Side-chain swaps in an antibody Fv against a helix-turn-helix regulator

The target is a helix-turn-helix transcriptional regulator from Synechococcales.

Target sequence: MPSLLPSLVTSPTELVSTAERVSPAEQRVLEHLRQGLSNKAIAAVLVLSHRTVESHVSSLLAKTGCGNRSQLLLWALGER

Starting Fv, with its heavy chain (HC) and light chain (LC) each numbered sequentially: VH: EVQLQESGPGLVQPSQSLSITCTVSGFSHKKYFDHWVRQSPGKGLEWLGVIISKGKTVYNAAFISRLSISKDNSKSQVFFKMNSLQTNDTAIYFCVRELRGITGFGYWGQGTLVTVSA VL: DVLMTQTPLSLPVSLGDQASISCRSSQTLLDDNGNQNLEWYLQKPGQSPKLLIYKASNRFSGVPDRFSGSGSGTDFTLKISRVEAADLGVYYCFQQLGLPFTFGGGTKLEIK

Folding the sequences together gives this model.
Amino acid sequence: MPSLLPSLVTSPTELVSTAERVSPAEQRVLEHLRQGLSNKAIAAVLVLSHRTVESHVSSLLAKTGCGNRSQLLLWALGER
Amino acid sequence: EVQLQESGPGLVQPSQSLSITCTVSGFSHKKYFDHWVRQSPGKGLEWLGVIISKGKTVYNAAFISRLSISKDNSKSQVFFKMNSLQTNDTAIYFCVRELRGITGFGYWGQGTLVTVSA
Amino acid sequence: DVLMTQTPLSLPVSLGDQASISCRSSQTLLDDNGNQNLEWYLQKPGQSPKLLIYKASNRFSGVPDRFSGSGSGTDFTLKISRVEAADLGVYYCFQQLGLPFTFGGGTKLEIK
């Protein structure tokens, strides 16, 4: 059964902390994204489905408040 | 409502450095990227680089060896410095604010003309 | 670098006409999440560029609906129905997918 525990950034005082909002799986995707890899290439390196990587990128866009992949790339390069 | 205004030297001699200050007013959005773009007769519009809200920078590789972008959030200012100017660096220089979450370069300064002449 | 090629270089029109401006990129602008990372800007004489269209087809806030963007992959079009005097100037396409971000060479919309 998947866990229903309060997720990352559950603390009201830390809602905008990037380290606490981004899951370990999402962090691994971010690291390859900042290297310029496509979702397909990231999926191959991490041994994940393309759809799983796409889902992580969509979650990252929502969590970071980025409007497109370019903003997410810049965020990953600058904000960590 | 959001306004950006560049203030630069106008005239620069070859091999000297260019410094431009962008002052941002009328703005309360917390998350943004501040880009620099120039416009010249020879190359048209060129993206030069960006500074992110925590001060990290990303530069166009063609300029990375001589370009430095920084900021002072307490004064709502972004600083652009480019070293070793040559005559083909003559251009109108723009600061541009892109709001995170809103795609596109939505807010441009009026631009400042920089002429590089011996 | 992604090369952005605009045609025509100059587009003379009469007020009230429809105008159509083309942009072609040297690489696809479709990202892995399905977005077309193409923008259109208008620069009126003596002014800075202003954003019109983002993600190929979405109008930016305050842009009239006579502006419409379309296209995908490497071929994009900006259409202006019923050209008004305020629409005259130079139109630029811009890709925001790969670093460095790059602009097209511009298309001047001018009166016949």

All structures and binding changes described here are computed predictions, not experimental observations.

(1) Once tyrosine is put in place of HC Gly101, the binder is predicted to grip the target more loosely than the parent sequence, the best design so far. In CDR-H3, the glycine backbone hydrogen-bonds to target Gly65 and Gln71. Tyrosine merely rests against Gly65, and the pose shifts, forming some contacts but breaking three further hydrogen bonds. This close backbone approach seems to leave little room for a side chain.

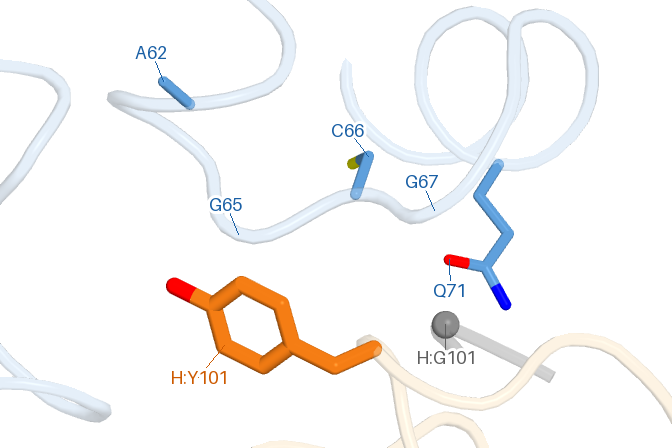
Tyrosine (new, orange) in place of HC Gly101 (old, gray), with target Ala62, Gly65, Cys66, Gly67 and Gln71 in blue. These views use one predicted model apiece and draw its polar contacts as dashes; the text goes by what most predictions agree on, which may be fewer bonds.

(2) Introduced together, leucine in place of HC Phe33 and isoleucine in place of LC Leu99 lower the predicted affinity. The CDR-H1 phenylalanine lies against target Gln71 and Leu74, while the CDR-L3 leucine only grazes target Leu73. Losing the ring is a plausible cause, but the mutant cannot be placed reliably and the swaps are not separated.

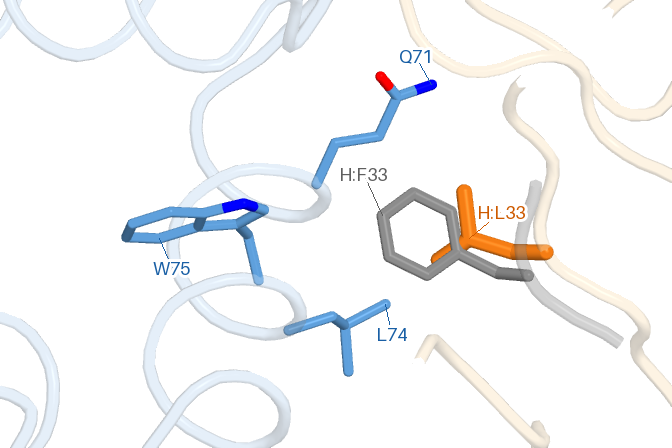
Leucine in place of HC Phe33, with target Gln71, Leu74 and Trp75.

(3) Versus the parent sequence, the mutant with serine in place of HC Ile102 is predicted to bind about equally well. Both residues hydrogen-bond to target Gln71 through their backbone, so the side chain appears to matter little. Isoleucine stays.

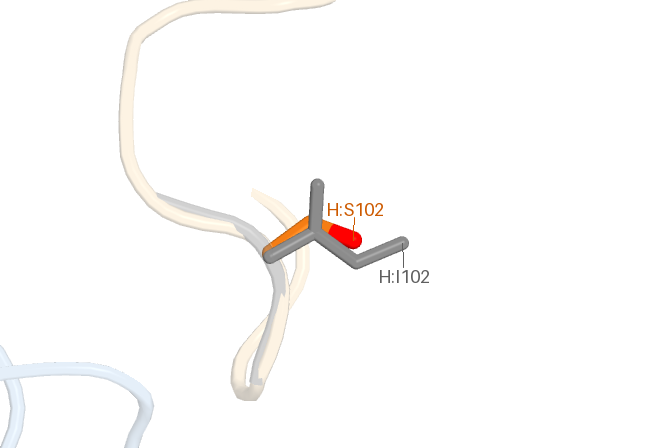
Serine in place of HC Ile102, with no target residue near enough to draw.

(4) For methionine in place of HC Phe33 with leucine in place of HC Thr103, the prediction is a decline in affinity. Methionine preserves the packing on target Gln71 and Leu74. Leucine touches target Gly67 and Asn68 but lacks the hydroxyl with which threonine can bond to the Gly67 backbone. LC Lys55 and LC Gln96 also lose their hydrogen bonds to this loop, and a new salt bridge from HC Arg100 to target Glu79 apparently does not compensate.

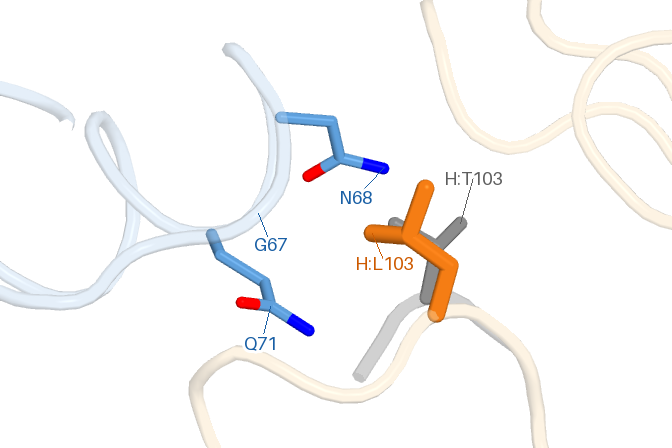
Leucine in place of HC Thr103, the old binder overlaid on the new pose, with target Gly67, Asn68 and Gln71.

(5) Once histidine replaces HC Leu99 and aspartate replaces HC Gly101, the binder is expected to hold the target far more loosely. Both original residues bond through their backbone to target Gln71, and the glycine also to Gly65. No dependable pose emerges. A carboxylate crowded against the target backbone could be costly, though histidine may share the blame.

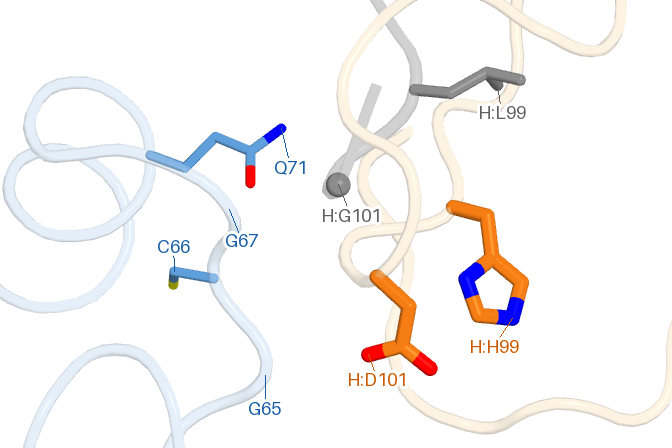
Aspartate in place of HC Gly101 and histidine in place of HC Leu99, with target Gly65, Cys66, Gly67 and Gln71.

(6) Aspartate in place of HC Phe33, introduced with leucine in place of HC Val58, severely compromises the predicted affinity. The CDR-H2 valine only brushes target Leu74 and Leu77, whereas the ring packs on Gln71 and Leu74. The mutant's pose is uncertain, but a charge beside that leucine is the likelier liability.

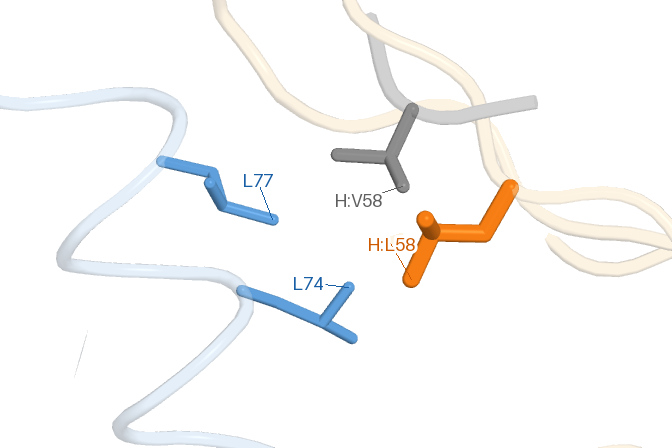
Leucine in place of HC Val58, with target Leu74 and Leu77.

(7) Versus the parent sequence, the mutant with glycine in place of HC Arg100 and tyrosine in place of LC Asp32 is predicted to be much the weaker binder. The arginine bonds to the backbone of target Thr64 and lies along Gly65, Cys66 and Trp75; the CDR-L1 aspartate bonds to the backbone of target Asn39. Both sites may suffer, but without a reliable pose the cause stays open.

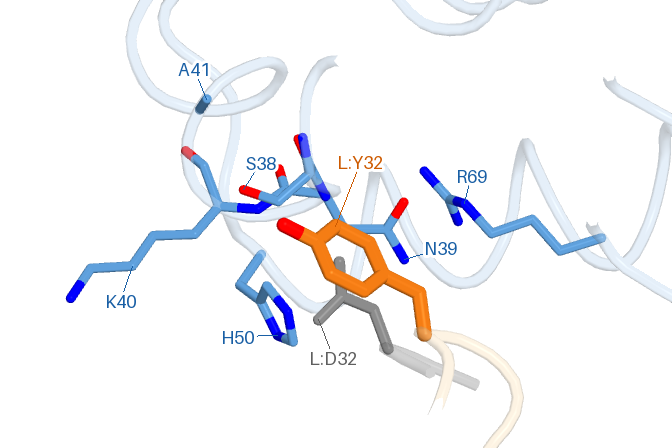
Tyrosine in place of LC Asp32, the mutant overlaid on the earlier pose, with target Ser38, Asn39, Lys40, Ala41, His50 and Arg69.

(8) For glutamine in place of LC Asp32 with isoleucine in place of LC Leu99, the predicted affinity hardly departs from that of the parent sequence. Glutamine keeps the bond to the target Asn39 backbone and reaches Ser38, suggesting that the negative charge is dispensable. Isoleucine, like leucine, skims target Leu73. The pose shifts and LC Gln96 releases target Asn68. Neither swap is kept.

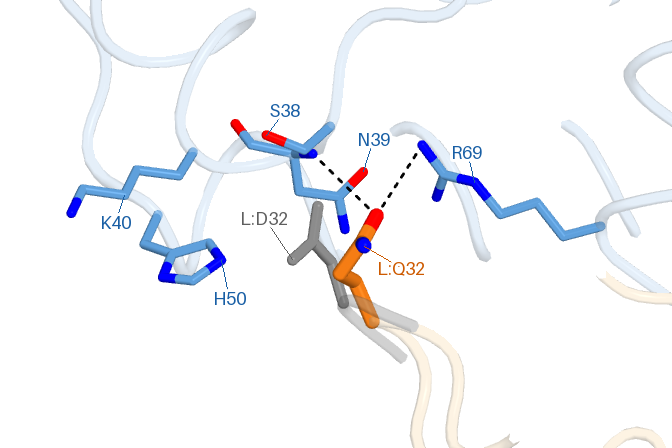
Glutamine in place of LC Asp32, with target Ser38, Asn39, Lys40, His50 and Arg69.

(9) Once arginine stands in place of HC Lys56, the modelled grip is about as tight as before. The CDR-H2 lysine rests on target Gly78. Arginine instead bonds to the backbone of target Leu77 and contacts Arg80, but approaches the like charge of target Arg34, which may cancel the gain. Lysine remains.

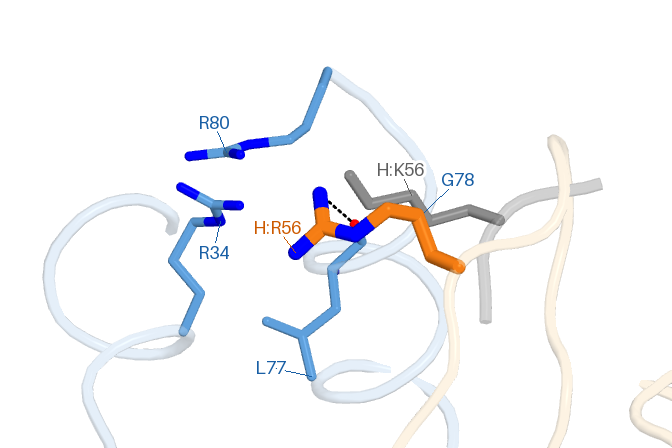
Arginine in place of HC Lys56, with target Arg34, Leu77, Gly78 and Arg80.

(10) Introduced together, isoleucine in place of HC Arg100 and glutamine in place of LC Asp31 improve the predicted affinity. Isoleucine gives up the Thr64 bond and packs only on target Cys66, while HC Phe33 gains contact with target Trp75. Glutamine, like aspartate, grazes target Arg69, and LC Gln96 loses its bond to Asn68. A compact nonpolar residue may suit Cys66 and leave Trp75 accessible, but neither swap is tested alone. This mutant becomes the parent sequence.

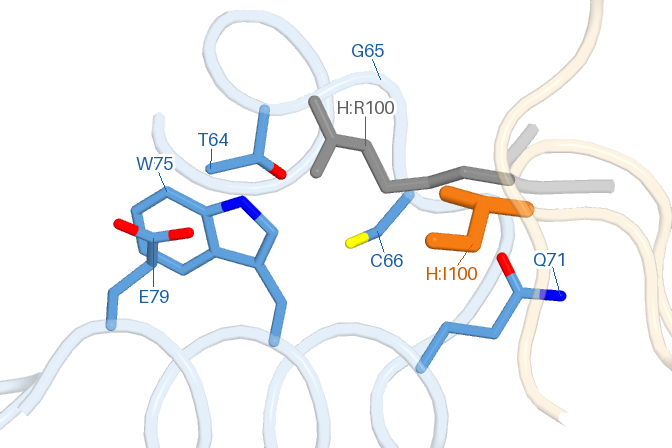
Isoleucine in place of HC Arg100, with target Thr64, Gly65, Cys66, Gln71, Trp75 and Glu79.

(11) Versus the new parent sequence, the mutant with alanine in place of HC Ser53 is predicted to be an equally good binder. Either small CDR-H2 residue sits against target Gly78, so the hydroxyl seems to add little here. The swap is not adopted.

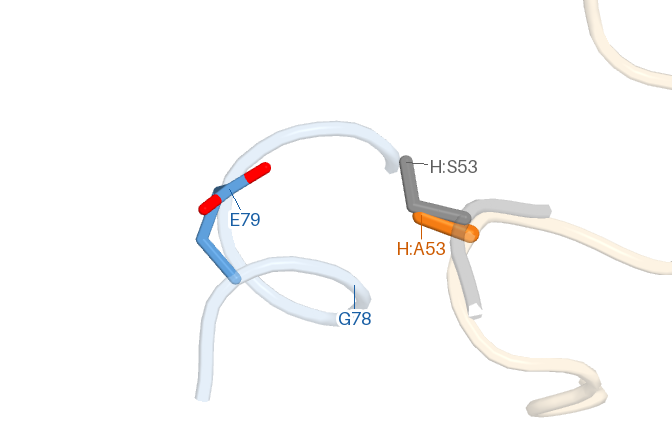
Alanine in place of HC Ser53, with target Gly78 and Glu79.

(12) For leucine in place of HC Phe33, now on its own, the computed affinity declines. The ring spans target Gln71, Leu74 and Trp75, whereas leucine contacts Ser70 and Leu74. The pose shifts, and CDR-H2 trades its packing on target Gly78 for contacts with Leu73, Leu77 and Glu79. Hydrophobicity alone appears insufficient; the broad aromatic face probably matters, consistent with the other mutants at this position.

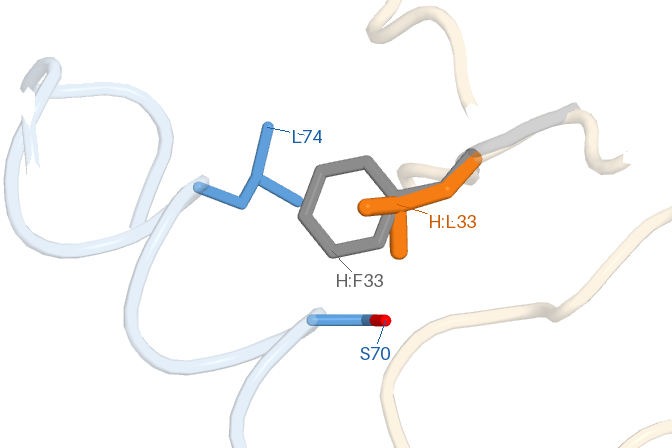
Leucine in place of HC Phe33, the old binder overlaid on the new pose, with target Ser70 and Leu74.

(13) Once asparagine is put in place of LC Gln96, the binder is predicted to grip more tightly. The CDR-L3 glutamine, no longer bonded to target Asn68, makes only marginal contact with Ser70. Asparagine packs against that serine, so the shorter amide probably fits better. The swap enters the parent sequence.

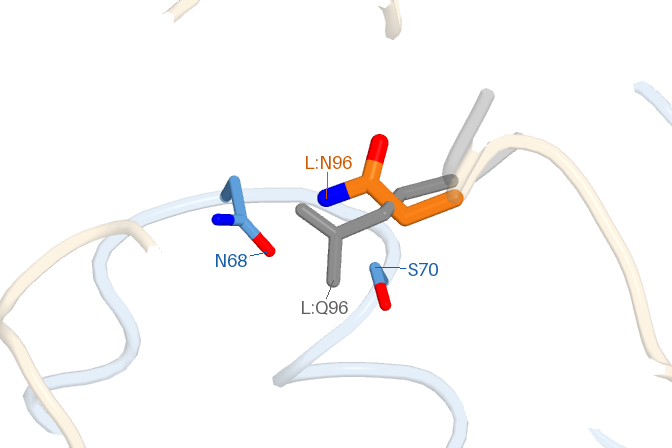
Asparagine in place of LC Gln96, with target Asn68 and Ser70.

(14) Introduced together, glutamine in place of HC His35 and phenylalanine in place of LC Leu99 compromise the predicted affinity. HC position 35 scarcely reaches target Leu74 either way. Leucine packs on target Leu73; phenylalanine extends to Leu74 too, while LC Phe101 loses its contact there. The new ring may displace its neighbour, although an effect of glutamine cannot be excluded.

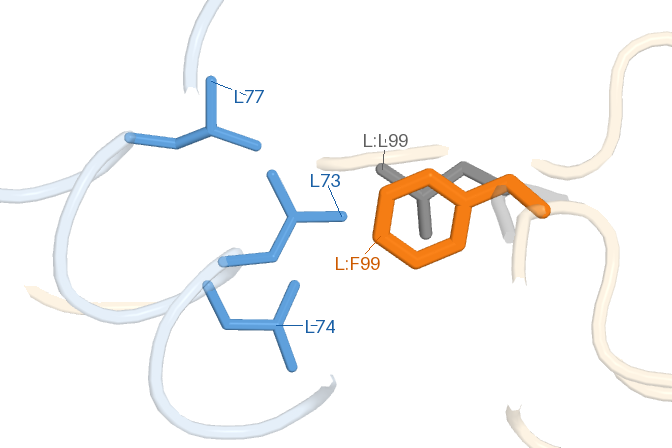
Phenylalanine in place of LC Leu99, with target Leu73, Leu74 and Leu77.

(15) Versus the parent sequence, the mutant with arginine in place of HC Lys31 and alanine in place of HC Ser53 is predicted to be the stronger binder. The CDR-H1 lysine has no stable contact, whereas arginine bonds to the backbone of target Thr64. Alanine settles on target Gly78, which serine now only brushes. As the pose shifts, HC Lys56 bonds to the Gly78 backbone and LC Asp32 leaves target Asn39 and Lys40. Alanine alone made little difference in an earlier background, so arginine is the likelier contributor. Both swaps are carried forward.

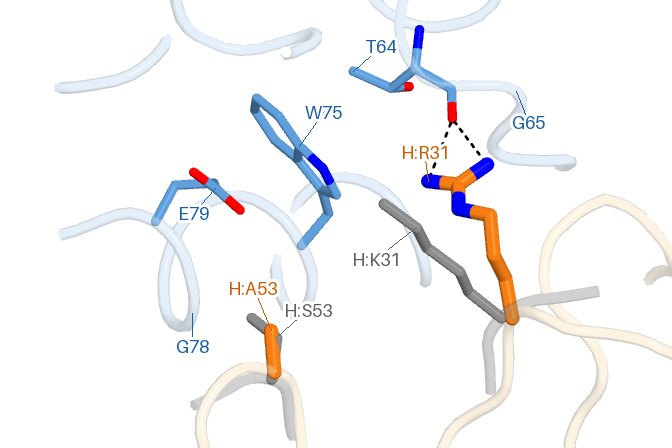
Arginine in place of HC Lys31 and alanine in place of HC Ser53, with target Thr64, Gly65, Trp75, Gly78 and Glu79.

(16) For proline in place of HC Tyr32 with aspartate in place of LC Asn37, the prediction is a decline in affinity. Neither residue at HC position 32 steadily touches the target, and aspartate, near target Asn68 and Arg69, remains as peripheral as asparagine. Yet the bonds from HC Arg31 and HC Lys56 vanish, as does LC Phe101's packing on target Leu74. The effect looks indirect, perhaps through proline reshaping CDR-H1.

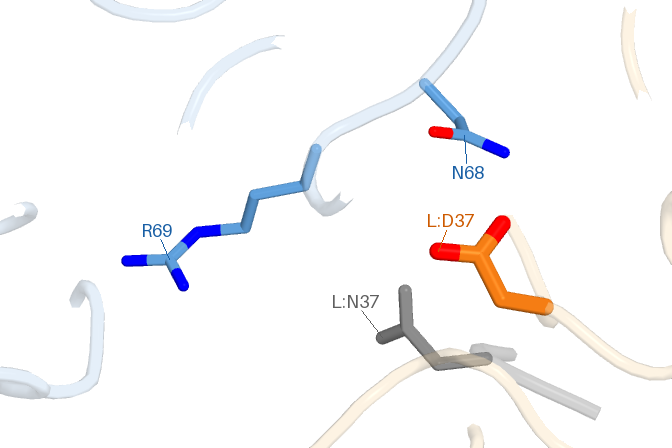
Aspartate in place of LC Asn37, with target Asn68 and Arg69.

(17) Once alanine is put in place of HC Gly101, the binder is expected to grip far more loosely. The backbone bond to target Gln71 survives, but that to Gly65 breaks, and HC Lys56 loses its bond to Gly78. Even a methyl group seems to disturb the backbone fit, though the contacts do not explain why the penalty is larger than it was for tyrosine.

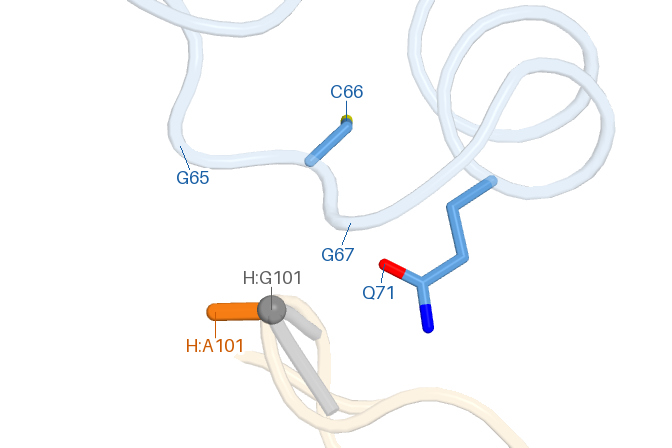
Alanine in place of HC Gly101, with target Gly65, Cys66, Gly67 and Gln71.

The best design is mutant 15, which carries HC Arg31, Ala53 and Ile100 with LC Gln31 and Asn96. Its interface is modelled with confidence, and it is predicted to bind far better than the starting Fv.

Final sequence: VH: EVQLQESGPGLVQPSQSLSITCTVSGFSHKRYFDHWVRQSPGKGLEWLGVIIAKGKTVYNAAFISRLSISKDNSKSQVFFKMNSLQTNDTAIYFCVRELIGITGFGYWGQGTLVTVSA VL: DVLMTQTPLSLPVSLGDQASISCRSSQTLLQDNGNQNLEWYLQKPGQSPKLLIYKASNRFSGVPDRFSGSGSGTDFTLKISRVEAADLGVYYCFQNLGLPFTFGGGTKLEIK

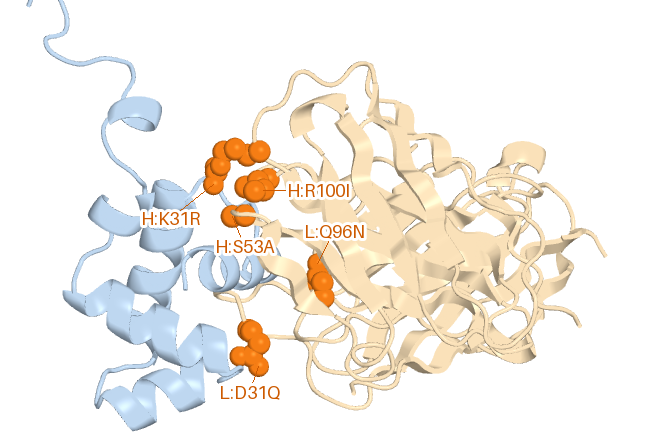
The final complex, with the target pale blue, the binder pale orange and side chains that differ from the start as orange spheres.

The predictions favor a binder centred on target Gln71, which takes hydrogen bonds from HC Glu98 and the backbone of HC Leu99, Gly101 and Ile102. They most clearly favor glycine at HC 101, against target Gly65, and phenylalanine at HC 33, across target Gln71, Leu74 and Trp75. They also favor a short amide at LC 96, beside target Ser70.

With support only from paired swaps, they favor arginine at HC 31 for the target Thr64 backbone, isoleucine at HC 100 for target Cys66, and glutamine at LC 31, which finally bonds to target Asn39. Serine or alanine at HC 53 suits target Gly78, while LC Leu99 and Phe101 cover target Leu73 and Leu74. The changes to avoid are adding a side chain at HC 101, removing the ring at HC 33 and, more tentatively, placing proline at HC 32, leucine at HC 103 or a ring at LC 99.